The target was a bacterial cytoplasmic protein, possibly a single domain of it: MKKIVFLLEEPSMKVLLDNLLPRLLSSLEIDTSEVSFKTIPHEGKQDLEKSIPRKLRAWREPGVRFIIVRDQDGADCIRLKKRLYQLCVDAGRDDSVVRIACNELESWFLGDLGAVAAAYNKPEIARLKNKAKFREPDNLSNAAQELKRLIPRYQKLKGARLIAPYIDYRRNHSNSFLILVEGIVRAIGSWR

The starting antibody Fv, with heavy (HC) and light (LC) chains each numbered sequentially: VH: EVQLQQSGAELVRPGALVKLSCKASGFSITSYLMHWVKQRPEQGLEWIGRIYAGDGDTIYDPKFQGKASITADTSSNTAYLQLSSLTSEDTAVYYCARMPPPADGYAFEYWGQGTSVTVSS VL: DIQMTQSPASLSVSVGETVTITCRASENIDKYLAWYQQKQGKSPQLLVYAADTLKDGVPSRFSGSGSGTQYSLKINSLQSEDFGNYYCQHYSNFFIWTFGGGTKLEIK

A model of the two together, with the target as the first chain:
Amino acid sequence: MKKIVFLLEEPSMKVLLDNLLPRLLSSLEIDTSEVSFKTIPHEGKQDLEKSIPRKLRAWREPGVRFIIVRDQDGADCIRLKKRLYQLCVDAGRDDSVVRIACNELESWFLGDLGAVAAAYNKPEIARLKNKAKFREPDNLSNAAQELKRLIPRYQKLKGARLIAPYIDYRRNHSNSFLILVEGIVRAIGSWR
Amino acid sequence: EVQLQQSGAELVRPGALVKLSCKASGFSITSYLMHWVKQRPEQGLEWIGRIYAGDGDTIYDPKFQGKASITADTSSNTAYLQLSSLTSEDTAVYYCARMPPPADGYAFEYWGQGTSVTVSS
Amino acid sequence: DIQMTQSPASLSVSVGETVTITCRASENIDKYLAWYQQKQGKSPQLLVYAADTLKDGVPSRFSGSGSGTQYSLKINSLQSEDFGNYYCQHYSNFFIWTFGGGTKLEIK
């Protein structure tokens, strides 16, 4: 059995992935007995970055691959990805995958306004998907604020719980979300 | 208003290296997948690979592993294709193309005008 | 690796006829397929995406269909500007893009 361990910057990423991953396996027609997932949330970027070398060096199960997920949070995304990957290499795990939410998790939610509309029972929100800024959600410098403007009661963890069941990666405007999904599929496929 | 402007024709010797450019206007490449396609004279289209310019992630068709290297410079809004150890098999027109956001499909909606590369001894 | 077989390789037909070009994939590609037209000396142009969705501005005489491993592009009432080369293209789990071998459509 293949095992993929996700090291996640925050709990809302865990909420999203725990919902998404079973649906992804189903859509790929992969038997749940062939691959297992473990999602480990952290309390921000510093906690995550300390955890990477500890978890990667200490993990003794054979057949494990790591995927690191972090918000860009205003950083240079290319330099950030390289630095995090170097932490994985230095810990002896050069087959690790690093993915960045550009600029933050809420870009992925705004990339699927149909999911947001369904989650909050506000169908008028789905009609905004073709506005210029929501066609390029990865370019939003403050995606969380944009989402809160649409949904004033939005809270990060509760929002992830409500939105995640409706997220469909195939209709998302965020390429950083597509790249996350592709990285997961590639990690599964690299054992074959 | 979306445009992909490719660099000019190249005449190069076998064994040499060439770097082709694709400058985007009307959008930021950091949010898109940029693709490269090869077309030999009187032949079909071959996908070379793609880059997500936002984080530099690349994927190549296995036939181009070791031959092609795709990079991007976000400050100049330009994608690059580097071809190494050139042979006559590399004589072709090379296109860059942009995929729309995934929700709008995975096809190549915008294409550059192509760059002709001729490898001649 | 997903193989694409595009047929026919060439076709000589008259204006006004109906033409069907096919692509067969070696495994299910779940409608992740596009069709392109390339006229001599020009870049390819997208006609159809998602197997059956016509790009805006493409004449309605073009249509795409198919599912699973079998896909078709149909051109009804062929016009003189429709001659050229046609390519199908698919994606394998969103990380490999592959073109079919192409179909040359010539005026008889």

Every structure and outcome here was computed rather than measured, with effects judged from the modelled interface.

## Trial 1

We began with HC Pro102Ile and LC Phe94Asn. The CDR-H3 proline had rested on the target's His173, Asn175 and Leu178, and the CDR-L3 phenylalanine on Tyr169 and Leu178. (Residues without a chain label are the target's.)

The pair ranked lower than the starting design, our first incumbent. The isoleucine kept only Leu178, the asparagine made no lasting contact, and HC Ala103 lost its backbone hydrogen bond to Asn172. Perhaps proline's rigid ring had shaped the loop.

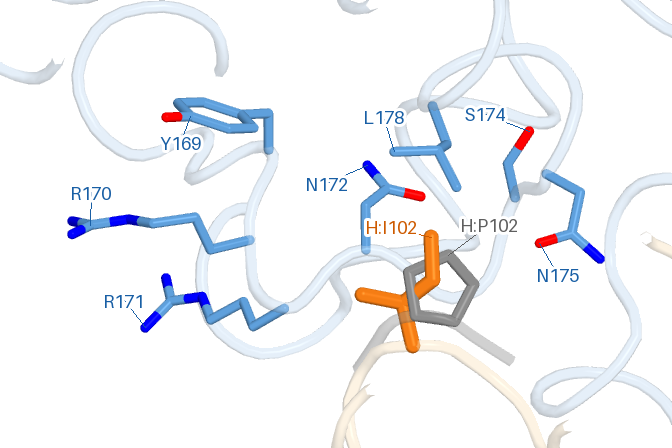
HC Pro102Ile near Asn172, Asn175 and Leu178, with the old side chain gray, the new one orange and target residues blue. These views use one predicted model apiece and draw its polar contacts as dashes; the text goes by what most predictions agree on, which may be fewer bonds.

## Trial 2

Next came HC Ser31Lys and HC Pro101Val. The CDR-H1 serine had hydrogen-bonded to Asn139 and, through its backbone, Asn175; the proline had touched His173.

This was computed to be unfavorable. The lysine reached Asn103 and Asp138, and the valine Arg135, but HC Tyr52 lost its hydrogen bond to Asp138, possibly displaced by the long lysine.

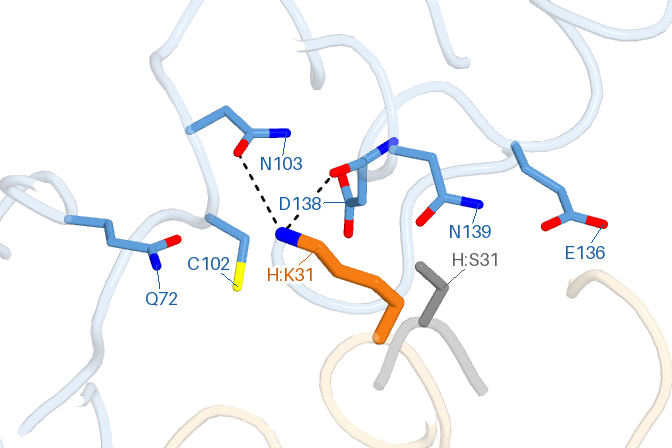
HC Ser31Lys near Asn103, Asp138 and Asn139.

## Trial 3

HC Tyr32Val replaced a ring that lay against Glu136 and hydrogen-bonded to it. HC Ala103Asp changed a residue nestled against Arg171, Asn172 and His173.

Together they were predicted to destabilize the complex. The aspartate gained a salt bridge to Lys129 but left Arg171 and Asn172, while valine seemed too short to reach Glu136.

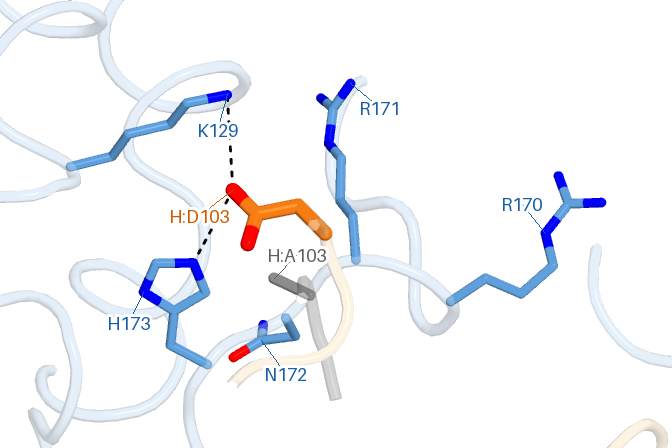
HC Ala103Asp near Lys129, Asn172 and His173.

## Trial 4

HC Pro102Ala revisited the proline on His173, Asn175 and Leu178, while LC Phe95Trp enlarged a ring lying on helical Glu182 and Val185.

The prediction was deleterious. Tryptophan kept both partners, whereas alanine only grazed the target, making the lost proline packing the likelier cause.

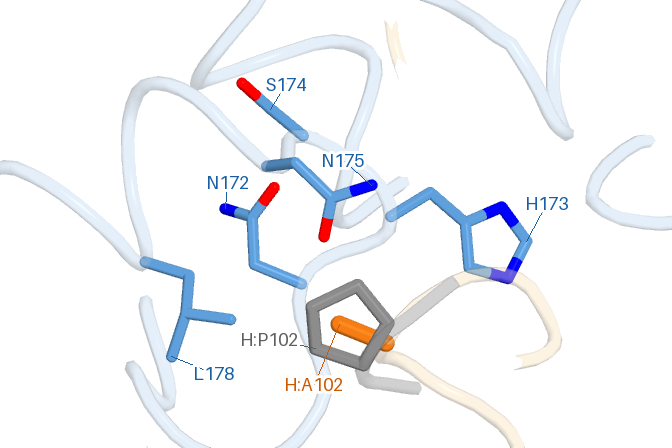
HC Pro102Ala near His173, Asn175 and Leu178.

## Trial 5

HC Ile59Val shortened a CDR-H2 side chain touching Glu182 and Arg186, and HC Pro101Gln replaced the proline on His173.

These were predicted to be neutral, so the incumbent stayed. Valine's contacts faded, but glutamine retained His173 and hydrogen-bonded to Asn175 and the Arg135 backbone. Gain and loss may have cancelled.

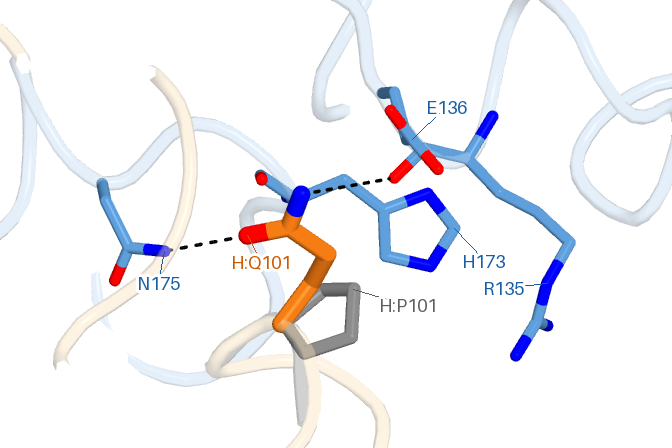
HC Pro101Gln near Arg135, His173 and Asn175.

## Trial 6

HC Ile59Phe returned to the site beside Glu182 and Arg186. HC Tyr106Phe took the hydroxyl off a ring that had touched Leu178 and hydrogen-bonded to the Arg170 backbone.

The pair was computed to be favorable and became the incumbent. HC Phe59 lay against Arg186, and HC Phe106 kept Leu178 without the hydrogen bond. Aromatic faces suit arginine's flat end, a plausible explanation, although neither mutation was tested alone.

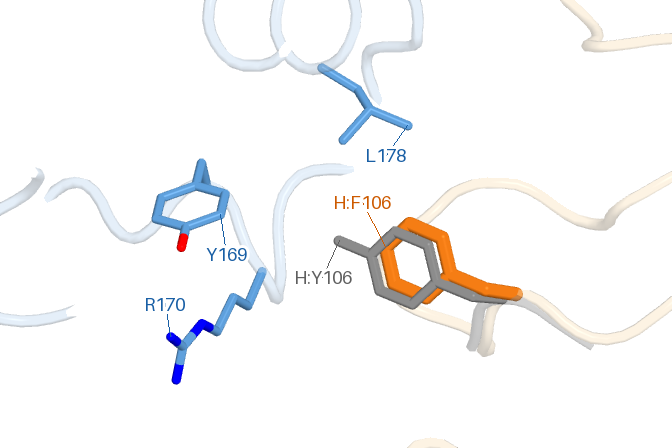
HC Tyr106Phe near Tyr169, Arg170 and Leu178.

## Trial 7

Both HC Tyr52Arg and HC Asp55Tyr fell in CDR-H2. The tyrosine had hydrogen-bonded to Asp138 and covered Asn175, Ser176 and Ile179; the aspartate had touched Cys77 and formed a salt bridge with Lys81.

The variant was predicted to be severely damaging and could not be reliably placed on the target. Adding a positive charge and removing a negative one near Lys81 probably spoiled the electrostatic match.

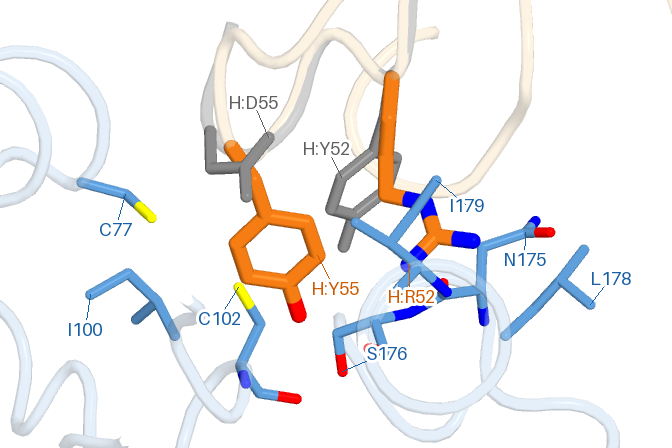
HC Tyr52Arg and HC Asp55Tyr overlaid on the earlier pose, near Cys77, Asn175 and Ile179.

## Trial 8

HC Tyr32Pro removed the ring on Glu136, and HC Pro102Ser the ring on His173, Asn175 and Leu178.

This design ranked lower. The new proline merely brushed Asn175, and the serine His173. Both substitutions apparently gave up useful packing.

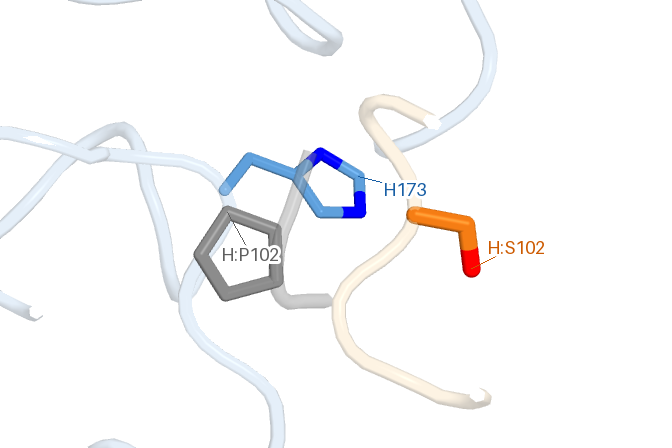
HC Pro102Ser near His173, with the old binder overlaid on the new pose.

## Trial 9

HC Leu33Gly deleted a side chain touching Asn175. It came with LC Phe94Asn, where the ring now contacted Tyr169, Arg170 and Leu178.

The combination was predicted to be tolerated, leaving the incumbent in place. Neither new residue held a contact, but LC Tyr91 hydrogen-bonded to Glu182 and other residues settled on Arg170, perhaps compensating. This pointed toward HC Pro102Ile as the problem in trial 1.

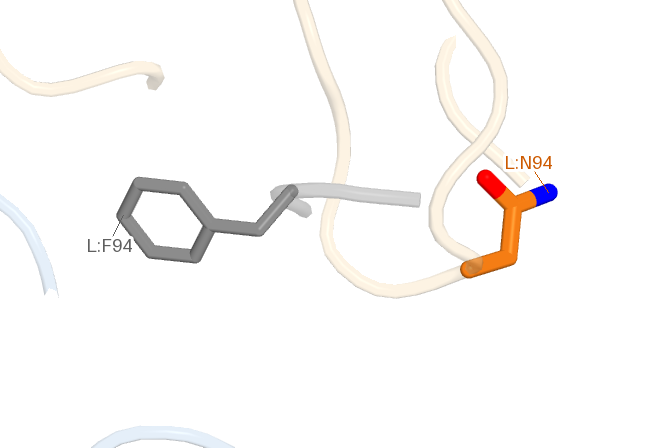
LC Phe94Asn, with the old binder overlaid on the new pose and no target residue close enough to draw.

## Trial 10

HC Asp57Gln and HC Asp104Gln neutralized two acids. The first had formed salt bridges with Lys81, Arg99 and Arg186, the second with Arg135.

They were predicted to destabilize the complex greatly. HC Gln57 still hydrogen-bonded to Lys81 and Arg99, while HC Gln104 lost steady contact. Neutral amides seemingly could not replace charge against these basic residues.

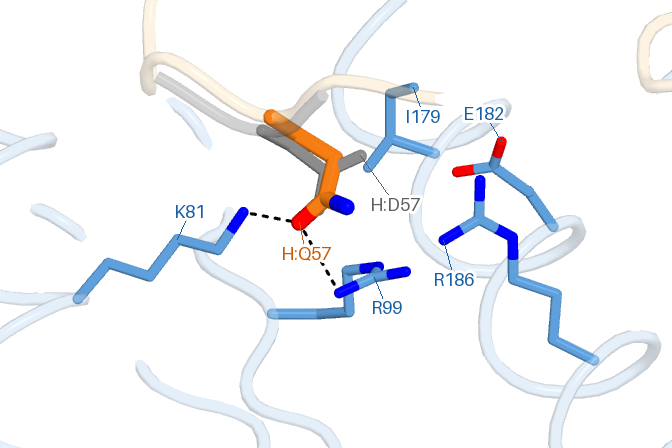
HC Asp57Gln near Lys81, Arg99 and Arg186.

## Trial 11

HC Ser31Pro changed the serine bonded to Asn139 and Asn175, and HC Pro101Arg the proline on His173.

The predicted effect was neutral, and neither was kept. HC Pro31 lay against Asn139 and preserved the backbone bond to Asn175; the arginine hydrogen-bonded to Asn130. HC Asp104 lost its salt bridge without a net penalty, suggesting that HC Asp57 mattered more in trial 10.

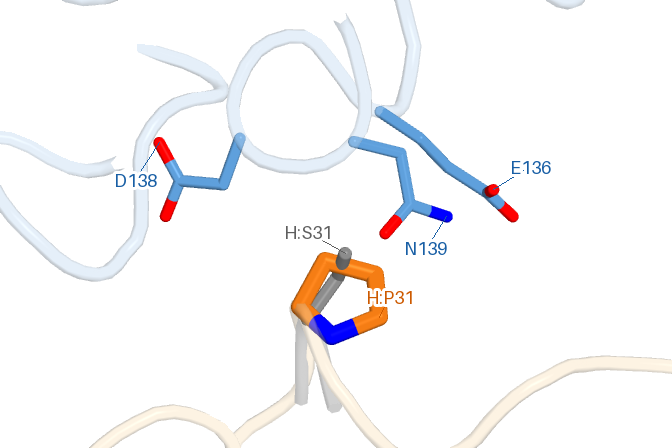
HC Ser31Pro near Glu136, Asp138 and Asn139.

## Trial 12

HC Ser31Lys, at the site facing Asn139, was now paired with HC Ala103Pro, where alanine had bonded to the Asn172 backbone.

The result was computed to be strongly unfavorable. Lysine again met Asp138, and HC Tyr52 again lost its bond there. The proline, which lacks a backbone NH, only skimmed His173 and may have distorted CDR-H3, whose neighboring prolines also lost contacts.

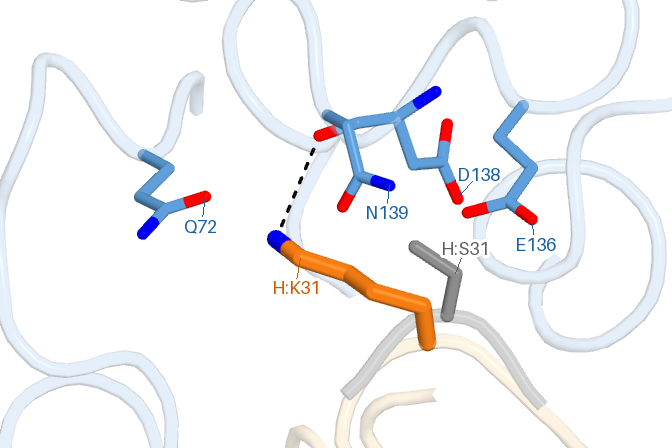
HC Ser31Lys near Glu136, Asp138 and Asn139.

## Trial 13

HC Ala53Leu enlarged a residue just reaching Ile78, and HC Asp57Trp replaced the acid among Lys81, Arg99 and Arg186.

This variant ranked far lower, with no dependable binding pose. Lost charge pairing was a likely cause, perhaps compounded by crowding.

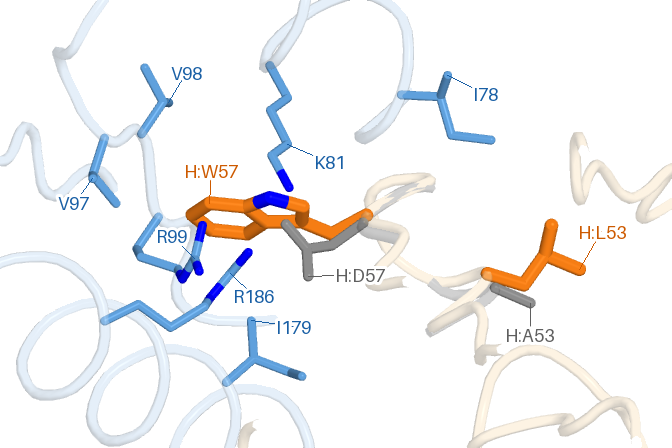
HC Asp57Trp and HC Ala53Leu overlaid on the earlier pose, near Ile78, Lys81, Arg99 and Arg186.

## Trial 14

HC Leu33Arg put a charge beside Asn175, while LC Tyr32Trp enlarged a CDR-L1 ring that grazed Arg170.

The pair was predicted to be damaging. Tryptophan settled on Arg170 and arginine on Leu178, but HC Tyr52 lost Asp138 and Ser176, and HC Tyr32 no longer lay against Glu136. The bulky arginine may have disturbed its neighbors.

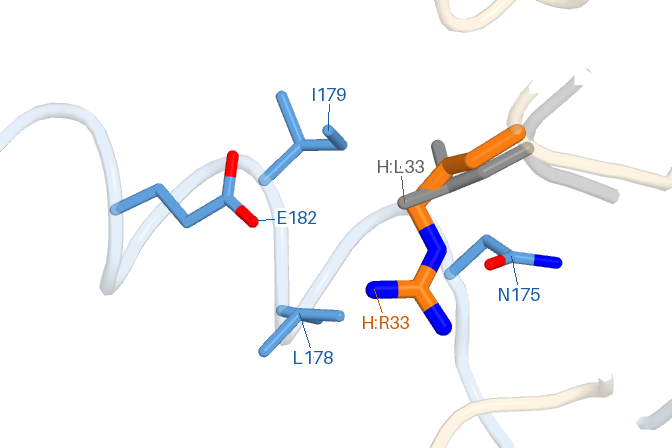
HC Leu33Arg near Asn175, Leu178 and Glu182.

## Trial 15

HC Tyr32His altered the ring bonded to Glu136, and LC Phe94Tyr the ring on Tyr169, Arg170 and Leu178.

This was predicted to be beneficial, giving a new incumbent. Histidine touched Glu136 without the hydrogen bond, and LC Tyr94 had no steady partner. LC Asn93 gained Leu28 and LC Tyr32 gained Arg170, but HC Ala103 lost Asn172. The contacts did not clearly explain the gain.

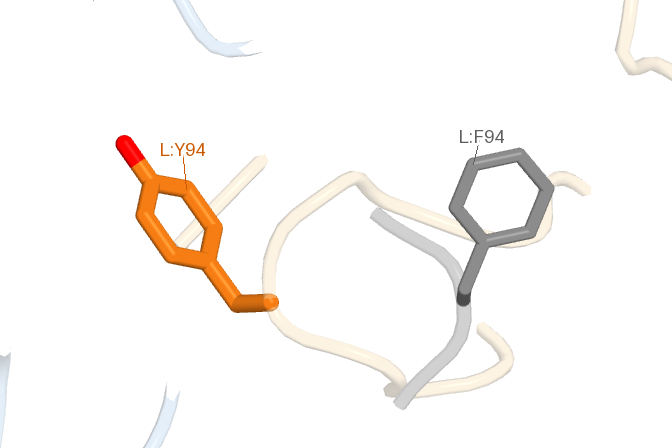
LC Phe94Tyr, with the old binder overlaid on the new pose and no target residue within drawing range.

## Trial 16

HC His32Tyr reverted the residue resting on Glu136, and LC Tyr91Phe changed a ring in faint contact with Leu178.

The design ranked higher and took over as incumbent. The hydrogen bonds from HC Tyr32 to Glu136 and HC Ala103 to Asn172 returned, plausibly explaining the gain. LC Phe91 made no lasting contact, so any contribution was probably indirect.

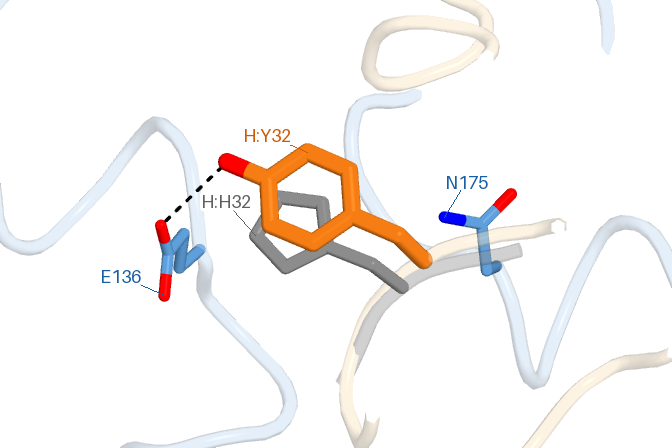
HC His32Tyr near Glu136 and Asn175.

## Trial 17

LC Tyr32Gln replaced the ring on Arg170. LC Asn93Asp changed an amide that touched Leu28 and hydrogen-bonded to Arg170.

These were predicted to be neutral and were not retained. Aspartate formed a salt bridge with Arg170, perhaps offset by glutamine's looser packing and the lost Leu28 contact.

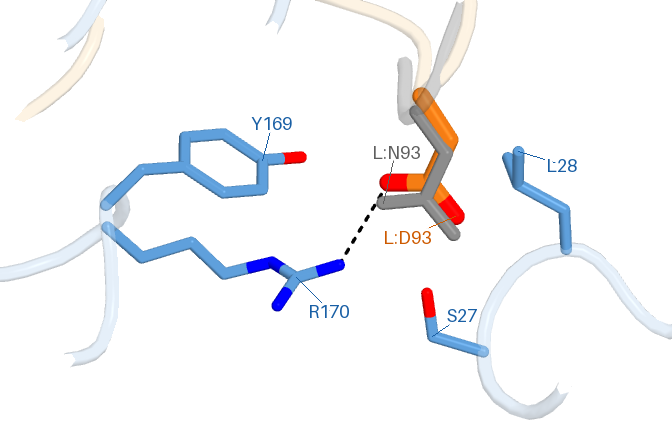
LC Asn93Asp near Leu28, Tyr169 and Arg170.

## What the predictions favored

The best design came from trial 16 and ranked far higher than the start, with a confidently predicted interface. It carried HC Ile59Phe, HC Tyr106Phe, LC Tyr91Phe and LC Phe94Tyr: VH: EVQLQQSGAELVRPGALVKLSCKASGFSITSYLMHWVKQRPEQGLEWIGRIYAGDGDTFYDPKFQGKASITADTSSNTAYLQLSSLTSEDTAVYYCARMPPPADGFAFEYWGQGTSVTVSS VL: DIQMTQSPASLSVSVGETVTITCRASENIDKYLAWYQQKQGKSPQLLVYAADTLKDGVPSRFSGSGSGTQYSLKINSLQSEDFGNYYCQHFSNYFIWTFGGGTKLEIK

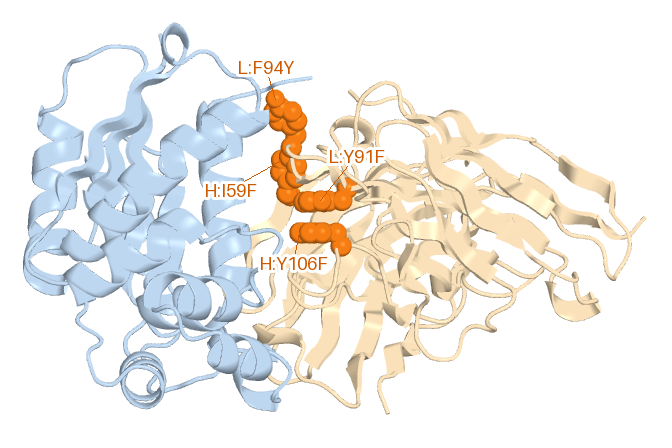
The final complex, with the target pale blue, the binder pale orange and side chains differing from the start as orange spheres.

Because mutations came in pairs, individual roles remained inferences. The predictions favored an acidic CDR-H2, with HC Asp57 among Lys81, Arg99 and Arg186, and HC Asp55 beside Lys81. They favored tyrosines at HC 32 and HC 52, bonding to Glu136 and Asp138, and compact HC Pro102 and HC Ala103 against the loop around His173.

Aromatic rings suited the helix from Leu178 to Arg186: phenylalanines at HC 59, HC 106 and LC 95, and tyrosine at LC 94, which in the final model touched Val185 and Leu28. HC 101 was more permissive.

The changes to avoid were removing the CDR-H2 acids, placing long basic residues at HC 31, 33 or 52, putting valine or proline at HC 32, and replacing HC Pro102 or HC Ala103.